User: The target is an HTH marR-type domain-containing protein.

Target sequence: MVAIHHLLYQLHLTDQAITQLFEKKLEISLTRYEILTLLLDNAPCSQVAVQEVLKIDPAALTRHFKLLEERGYVQRSRNPKNQREVLVDVTDHAKGQLLHDPPSYHVDVKKQMEKVLSNDEKRTLSTLLEKLVSGLDQITVEKH

Starting minibinder: SEASRIVRNFARRLRRMFEESGFDEEFEEIKRKAGVTDEDLEEGDVSSKVSDFQKAARKFMFFHRPLQ

The predicted pose of the binder on its target:
């Protein structure tokens, strides 16, 4: 009999494996993806505003911006109208990456993932996951 | 405020991305589970629940429409 704690760990491992697969293949973390997509509609904008919206630890955000600068995705500068304010902008390189269709390697990764399970196995898993999510939503817990 | 404007713009982009990809129902489900209303997004509410919604929505799109 499969114990529930083993199942929960398996779900955790699955989520971790999927996330790591995409992060490794795309060479960008989920968090850095979030930062870049936010900047597309809002850059140039203040680094403080990005931190406020995303609720990211300031030190971690600084490290992400340094890596994004090193990779040529963002530029930081002082606001010419307020020298105390750091502005962040996306580069043309980043805009090119974000606004084009998915690269062929991303499509290829999804095609390989489709081969991990048969169509019948995918249908069964989907049904079981829907049942699990629905059942978990019915559990009442004290919120504090 | 700048953060509030960013929230509004970002919510609009996320909705558009989900709609263009055929994930309208998933957008609404993620919003519902985070306890976020359309009013929260339209007002640019800079809160943890809106942040949680945006993070979940972006994670979903990361797997379906990642960086190009």

Advisor: All structures and binding outcomes here are computed predictions rather than measurements.

User: What does leucine in place of the binder's Phe63 do?

Advisor: Predicted binding is about the same, so the starting design remains the parent, the one each step builds on. Phe63, in helix 4, rests against target Ile18, Thr19 and Phe22, and its backbone hydrogen-bonds to target Lys110. Leucine keeps only Ile18 and Phe22, suggesting that this hydrophobic pair matters most.

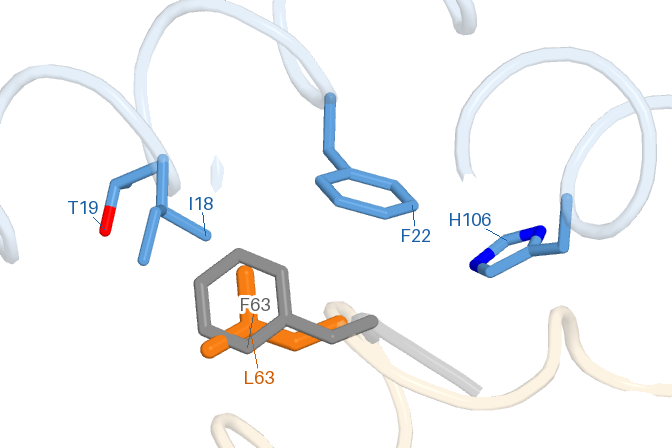
Leucine (orange) in place of Phe63 (gray), with target Ile18, Thr19, Phe22 and His106 in blue. Each close-up shows one of several predicted models, with close polar atoms joined by dashes; a bond that most other predictions lack is treated as absent in the text.

User: And glutamate in place of Phe63?

Advisor: The swap is computed to be unfavorable and is dropped. No reliable bound arrangement emerges, but burying a charge against target Ile18 and Phe22 would probably be costly.

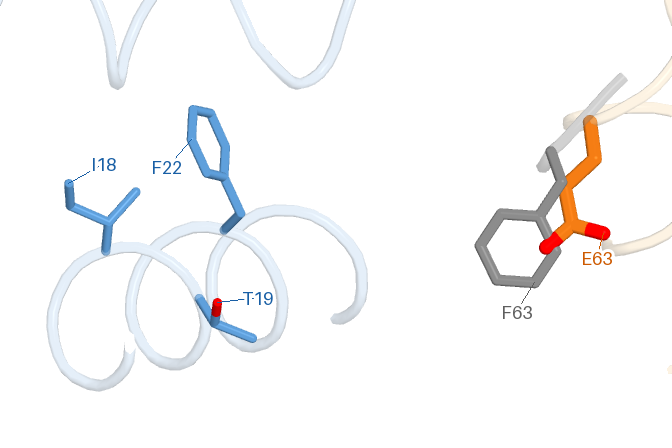
Glutamate in place of Phe63, with target Ile18, Thr19 and Phe22.

User: What about leucine in place of Phe62?

Advisor: It is computed to be neutral, and the parent stays. This helix 4 ring spans target Phe22, Glu23, Leu26, Leu30 and Tyr33. With leucine the binder shifts, and the side chain meets target Phe22 and His106. New contacts elsewhere may offset the losses.

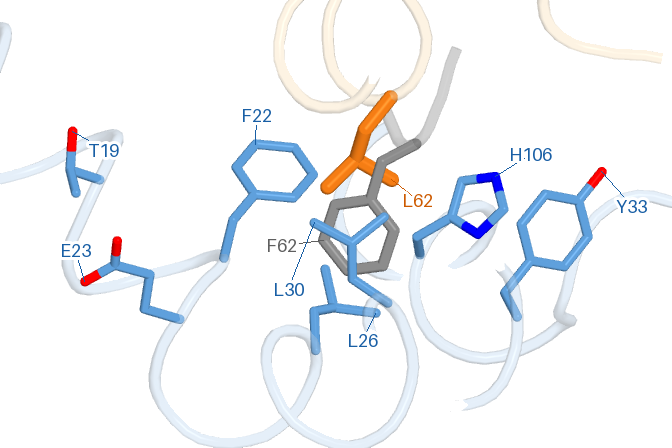
Leucine in place of Phe62, with target Phe22, Leu26, Leu30, Tyr33 and His106.

User: Asparagine in place of Ile6?

Advisor: That design is predicted to bind far worse, so isoleucine stays. From helix 1, Ile6 nestles among target Leu38, Asn42, Cys45, Ala49 and Val53. The variant cannot be placed with confidence; a polar amide likely suits this largely nonpolar pocket poorly.

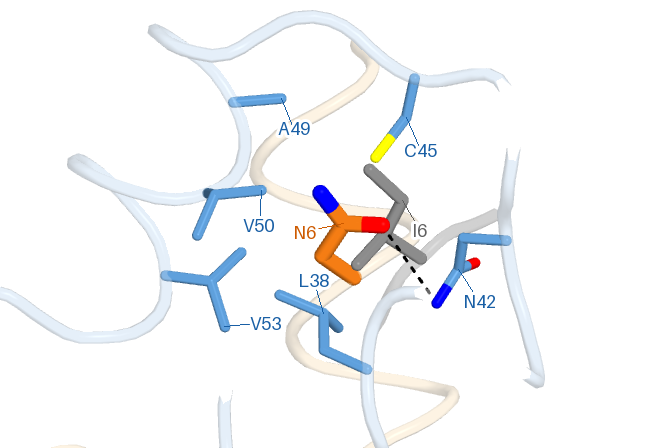
Asparagine in place of Ile6, with target Leu38, Asn42, Cys45, Ala49 and Val53.

User: How does valine in place of Phe63 fare?

Advisor: Predicted binding hardly moves, and the parent is retained. Like leucine, valine still reaches target Ile18 and Phe22, so an aromatic ring seems dispensable here.

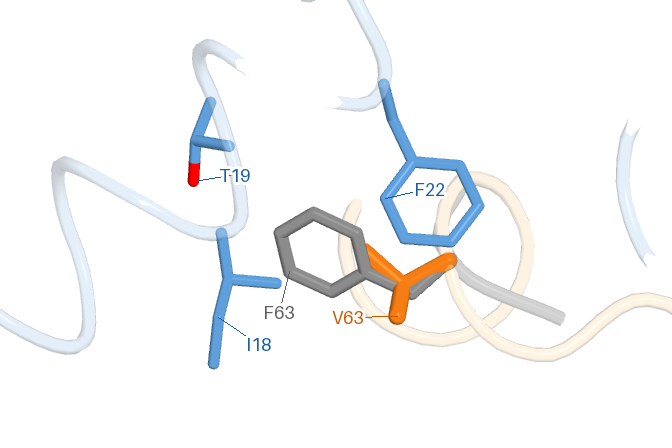
Valine in place of Phe63, with target Ile18, Thr19 and Phe22.

User: Alanine in place of Pro66?

Advisor: This design is predicted to bind far better and becomes the parent. Proline, near the end of helix 4, touches target His106. Alanine instead lies against target Phe22 and Leu26, with a backbone hydrogen bond to target Lys25. The binder's neighboring Arg65 gains target Leu26 and hydrogen bonds to the backbone of target Gln97 and His100. Proline lacks the amide hydrogen a helix uses, so replacing it plausibly lets this turn settle against the target.

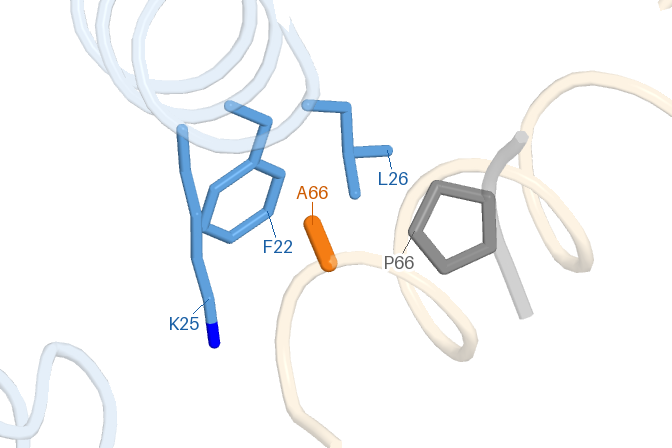
Alanine in place of Pro66, the old binder overlaid on the new pose, with target Phe22, Lys25 and Leu26.

User: Glutamine in place of Ser48?

Advisor: The step is computed to be neutral and is not kept. Either residue at this helix 4 position only grazes target Lys55.

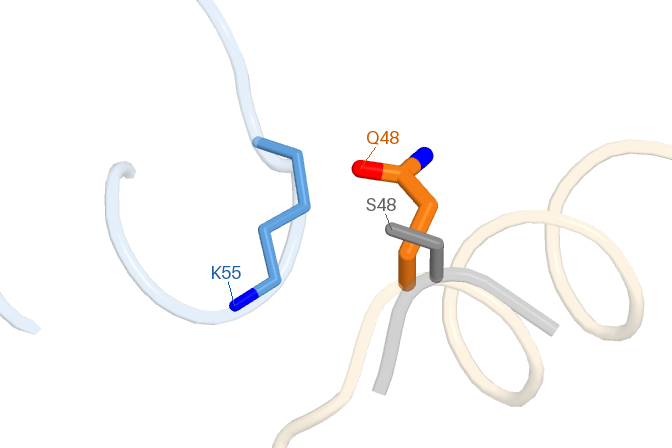
Glutamine in place of Ser48, with target Lys55.

User: And tyrosine in place of Ser47?

Advisor: Binding is predicted to be far worse, so serine stays. This loop serine just brushes target Lys55, whereas tyrosine finds no lasting contact and the binder shifts. So faint a contact does not explain the drop; perhaps the loop cannot accommodate a bulky ring.

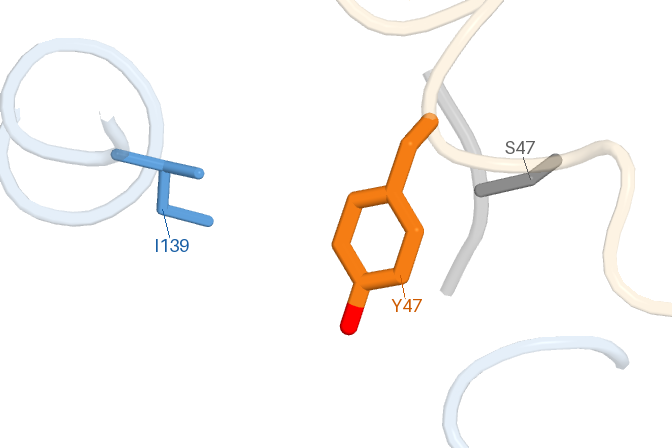
Tyrosine in place of Ser47, the old binder overlaid on the new pose, with target Ile139.

User: What about phenylalanine in place of Gln54, methionine in place of Phe62 and isoleucine in place of Arg65?

Advisor: Together these helix 4 swaps are computed to be strongly unfavorable and are discarded. Phe54 leans more firmly on target Val53, but Met62 loses target Phe22 and Glu23. Ile65 gives up target Leu26 and arginine's hydrogen bonds to the backbone of target Gln97, Leu98 and His100, which a hydrocarbon side chain cannot make. Either set of losses could be responsible.

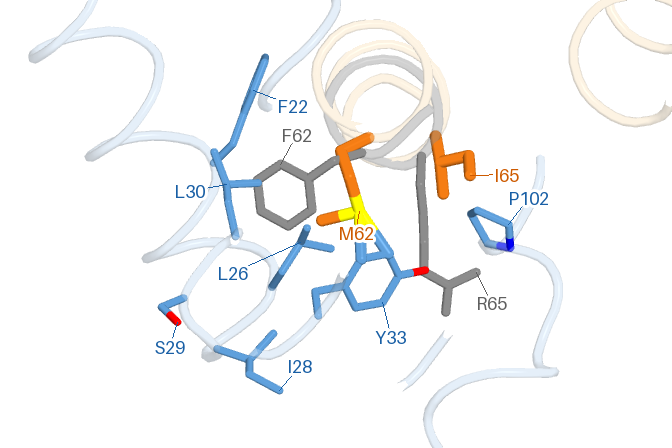
Methionine in place of Phe62 and isoleucine in place of Arg65, with target Phe22, Leu26, Leu30 and Tyr33.

User: Leucine in place of Phe10, tryptophan in place of Met17 and arginine in place of Lys33?

Advisor: The combination is predicted to bind better, and all three swaps enter the parent. In helix 1, Leu10 keeps target Leu38 but loses Thr37, while Trp17 has no stable partner where methionine skimmed target Tyr33. In helix 2, Arg33 preserves the salt bridge to target Asp137. Elsewhere, binder Phe62 gains target Ser29 and binder Arg65 gains target Pro102. These contacts do not clearly explain the gain, and no single swap can be credited.

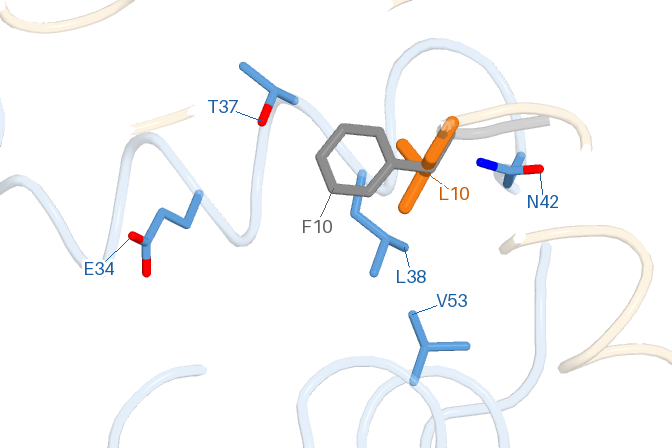
Leucine in place of Phe10, with target Glu34, Thr37, Leu38, Asn42 and Val53.

User: Isoleucine in place of Phe63?

Advisor: It is computed to be unfavorable, so phenylalanine stays. Isoleucine holds target Phe22 but loses Ile18. Leucine and valine keep both, albeit on an earlier parent, which suggests that fit matters as well as hydrophobicity.

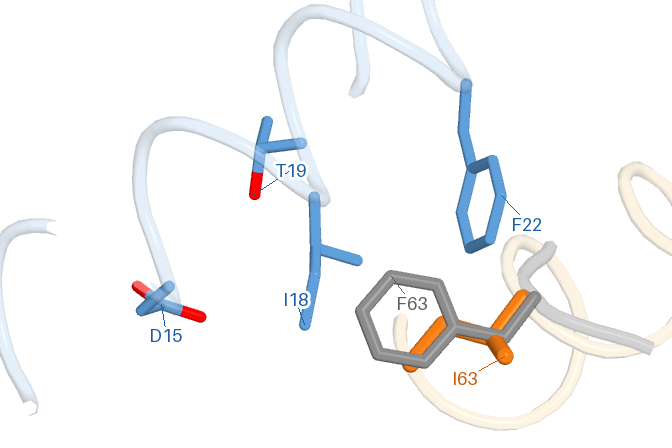
Isoleucine in place of Phe63, with target Asp15, Ile18, Thr19 and Phe22.

User: How about histidine in place of Arg13, valine in place of Arg58 and threonine in place of Ala66?

Advisor: Predicted binding is essentially level, leaving the parent unchanged. In helix 1, His13 trades a salt bridge with target Asp41 for a hydrogen bond. In helix 4, Val58 keeps target Glu34 and adds Tyr33. Thr66 keeps target Phe22 and Leu26 but touches Lys25 without the backbone hydrogen bond. Gains and losses may cancel.

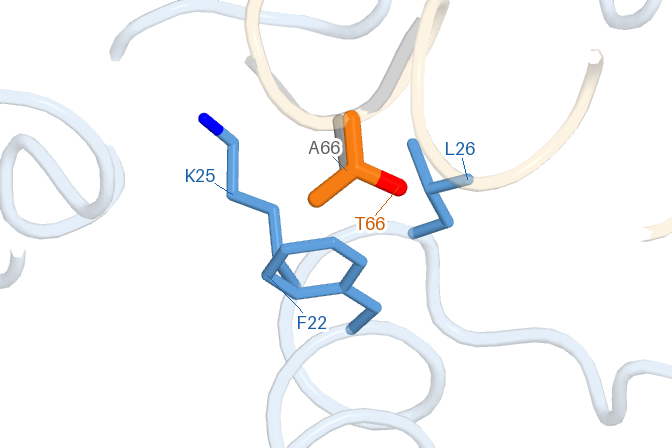
Threonine in place of Ala66, with target Phe22, Lys25 and Leu26.

User: Alanine in place of Ser51?

Advisor: The swap is computed to make little difference and is not adopted. This helix 4 serine hydrogen-bonds to the backbone of target Leu54, while alanine rests against target Lys55. The hydroxyl appears replaceable.

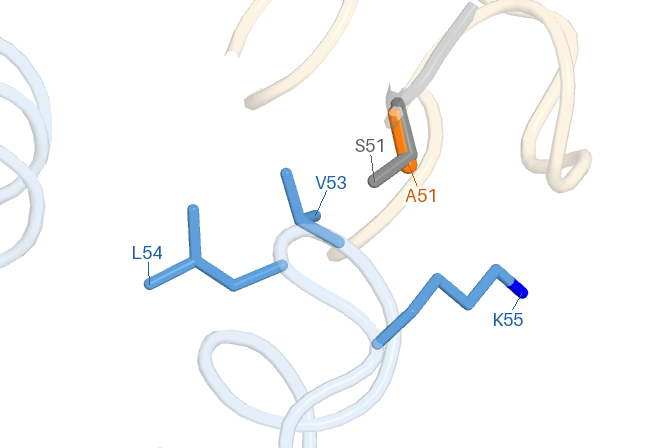
Alanine in place of Ser51, with target Val53, Leu54 and Lys55.

User: Proline in place of Ala3, valine in place of Asp45 and isoleucine in place of Phe63?

Advisor: This variant is predicted to bind worse and is set aside. Pro3, early in helix 1, presses on target Ala49 and Glu52, which alanine only brushes. Loop position 45 has no consistent target contact either way. Ile63 again loses target Ile18 and, being computed as unfavorable alone on this parent, is the likely contributor.

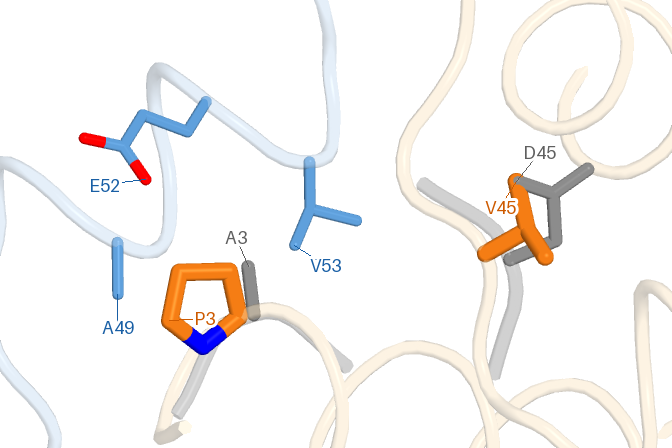
Proline in place of Ala3 and valine in place of Asp45, with target Ala49, Glu52 and Val53.

User: Asparagine in place of Ile6, tyrosine in place of Gln54 and valine in place of Phe62?

Advisor: The step is computed to be strongly unfavorable, and the parent stands. Asn6 scarcely engages the pocket isoleucine fills, and Val62 retains only target Tyr33 from the ring's broad patch. Tyr54 moves from the edge of target Val53 onto Leu54. Weakening two hydrophobic anchors probably outweighs that, though their shares cannot be separated.

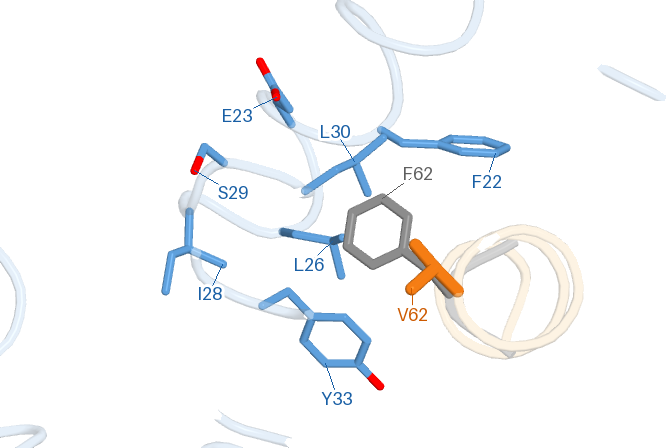
Valine in place of Phe62, with target Phe22, Glu23, Leu26, Ser29, Leu30 and Tyr33.

User: What does valine in place of Ala66 do?

Advisor: Predicted binding is worse, so alanine stays. Valine touches more of the target, covering Phe22, Lys25, Leu26 and Val109, but loses the backbone hydrogen bond to Lys25. Binder Phe62 also loses target Ser29, and binder Arg65 loses target Pro102. A branched side chain may seat this turn less well, although threonine is tolerated alongside other swaps.

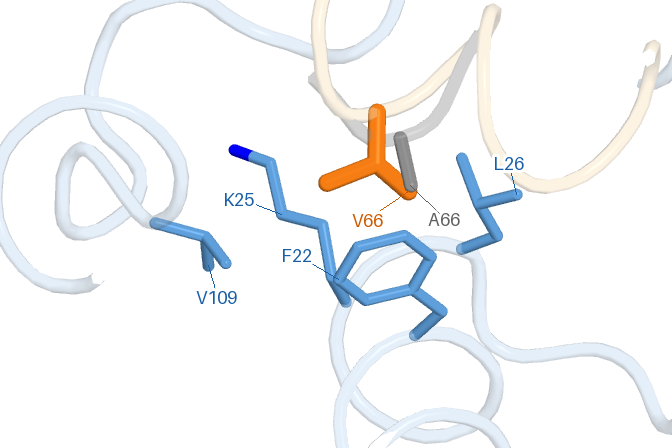
Valine in place of Ala66, with target Phe22, Lys25, Leu26 and Val109.

User: Arginine in place of both Ser51 and Phe62, with tryptophan in place of Ala66?

Advisor: That design is predicted to bind far worse and is not kept. Arg51 exchanges serine's hydrogen bond for contact with target Val53 and Lys55. Arg62 forms a salt bridge with target Glu34 but keeps only Leu30 of the old patch, and Trp66 keeps only target Phe22. Poorer coverage of the nonpolar surface is a plausible cause, though no swap is isolated.

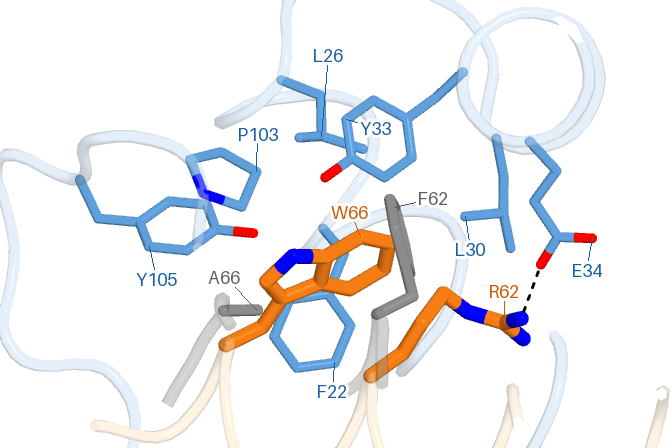
Arginine in place of Phe62 and tryptophan in place of Ala66, with target Phe22, Leu26, Leu30, Tyr33 and Glu34.

User: Methionine in place of Arg58?

Advisor: The swap is computed to be favorable and joins the parent. Arginine lies against target Glu34 without forming a salt bridge; methionine keeps that contact and adds target Thr37. Helix 1 also engages further: its Arg5 hydrogen-bonds to target Asn42, its Leu10 reaches target Thr37, and its Arg13 meets target Leu40. A flexible, uncharged side chain may let both helices fit more closely.

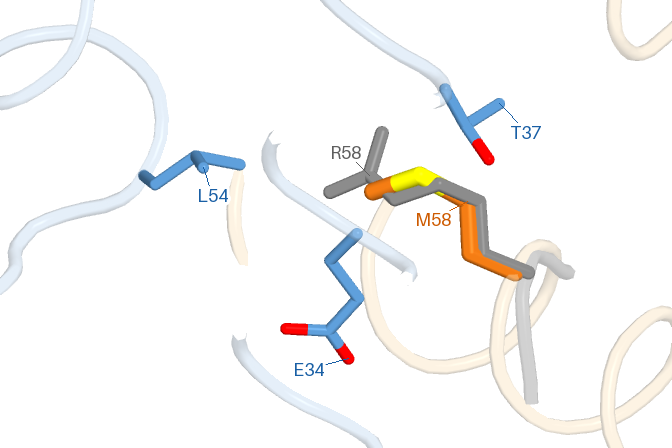
Methionine in place of Arg58, with target Glu34, Thr37 and Leu54.

User: Glycine in place of Ala11, leucine in place of Ser51 and lysine in place of His64?

Advisor: Binding is predicted to be about the same, so the parent stays. Positions 11, in helix 1, and 64, in helix 4, have no persistent target contact before or after. Leu51 lies against target Leu54 and Lys55 but gives up hydrogen bonds to the backbone of target Val53 and Leu54, perhaps an even trade.

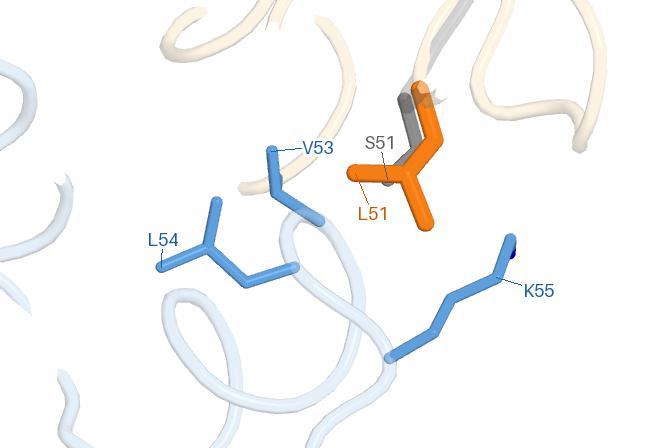
Leucine in place of Ser51, with target Val53, Leu54 and Lys55.

User: Which design is best overall?

Advisor: The one carrying Leu10, Trp17, Arg33, Met58 and Ala66. It is predicted to bind far better than the start, with a confidently modelled interface.

Its sequence: SEASRIVRNLARRLRRWFEESGFDEEFEEIKRRAGVTDEDLEEGDVSSKVSDFQKAAMKFMFFHRALQ

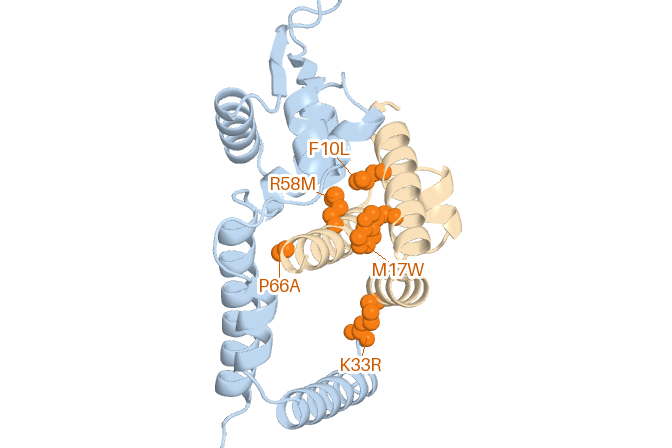
The whole final complex, target pale blue and binder pale orange, with side chains that differ from the start as orange spheres.

User: What does this target want from a binder?

Advisor: The predictions favor two hydrophobic anchors. In helix 1, Ile6 fills the pocket around target Leu38, Ala49 and Val53, with binder Leu10 alongside. In helix 4, positions 62, 63 and 66 cover the surface around target Phe22. Position 62 suits phenylalanine, with leucine tolerated in the starting design; 63 suits a nonpolar side chain reaching both target Ile18 and Phe22; and 66 does best with small, helix-friendly alanine. Between the anchors, methionine is preferred to arginine at 58.

Around them, the favored design keeps polar links: binder Arg13 to target Asp41, binder Arg33 to target Asp137, binder Lys59 to target Asp15, and binder Arg65 to the target backbone. The polar side chains at 48 and 51 appear less critical.

The predictions argue against asparagine at 6, glutamate or isoleucine at 63, proline or valine at 66, and tyrosine at 47. From combined swaps only, they also caution against a small or charged residue at 62, tryptophan at 66 and the loss of Arg65.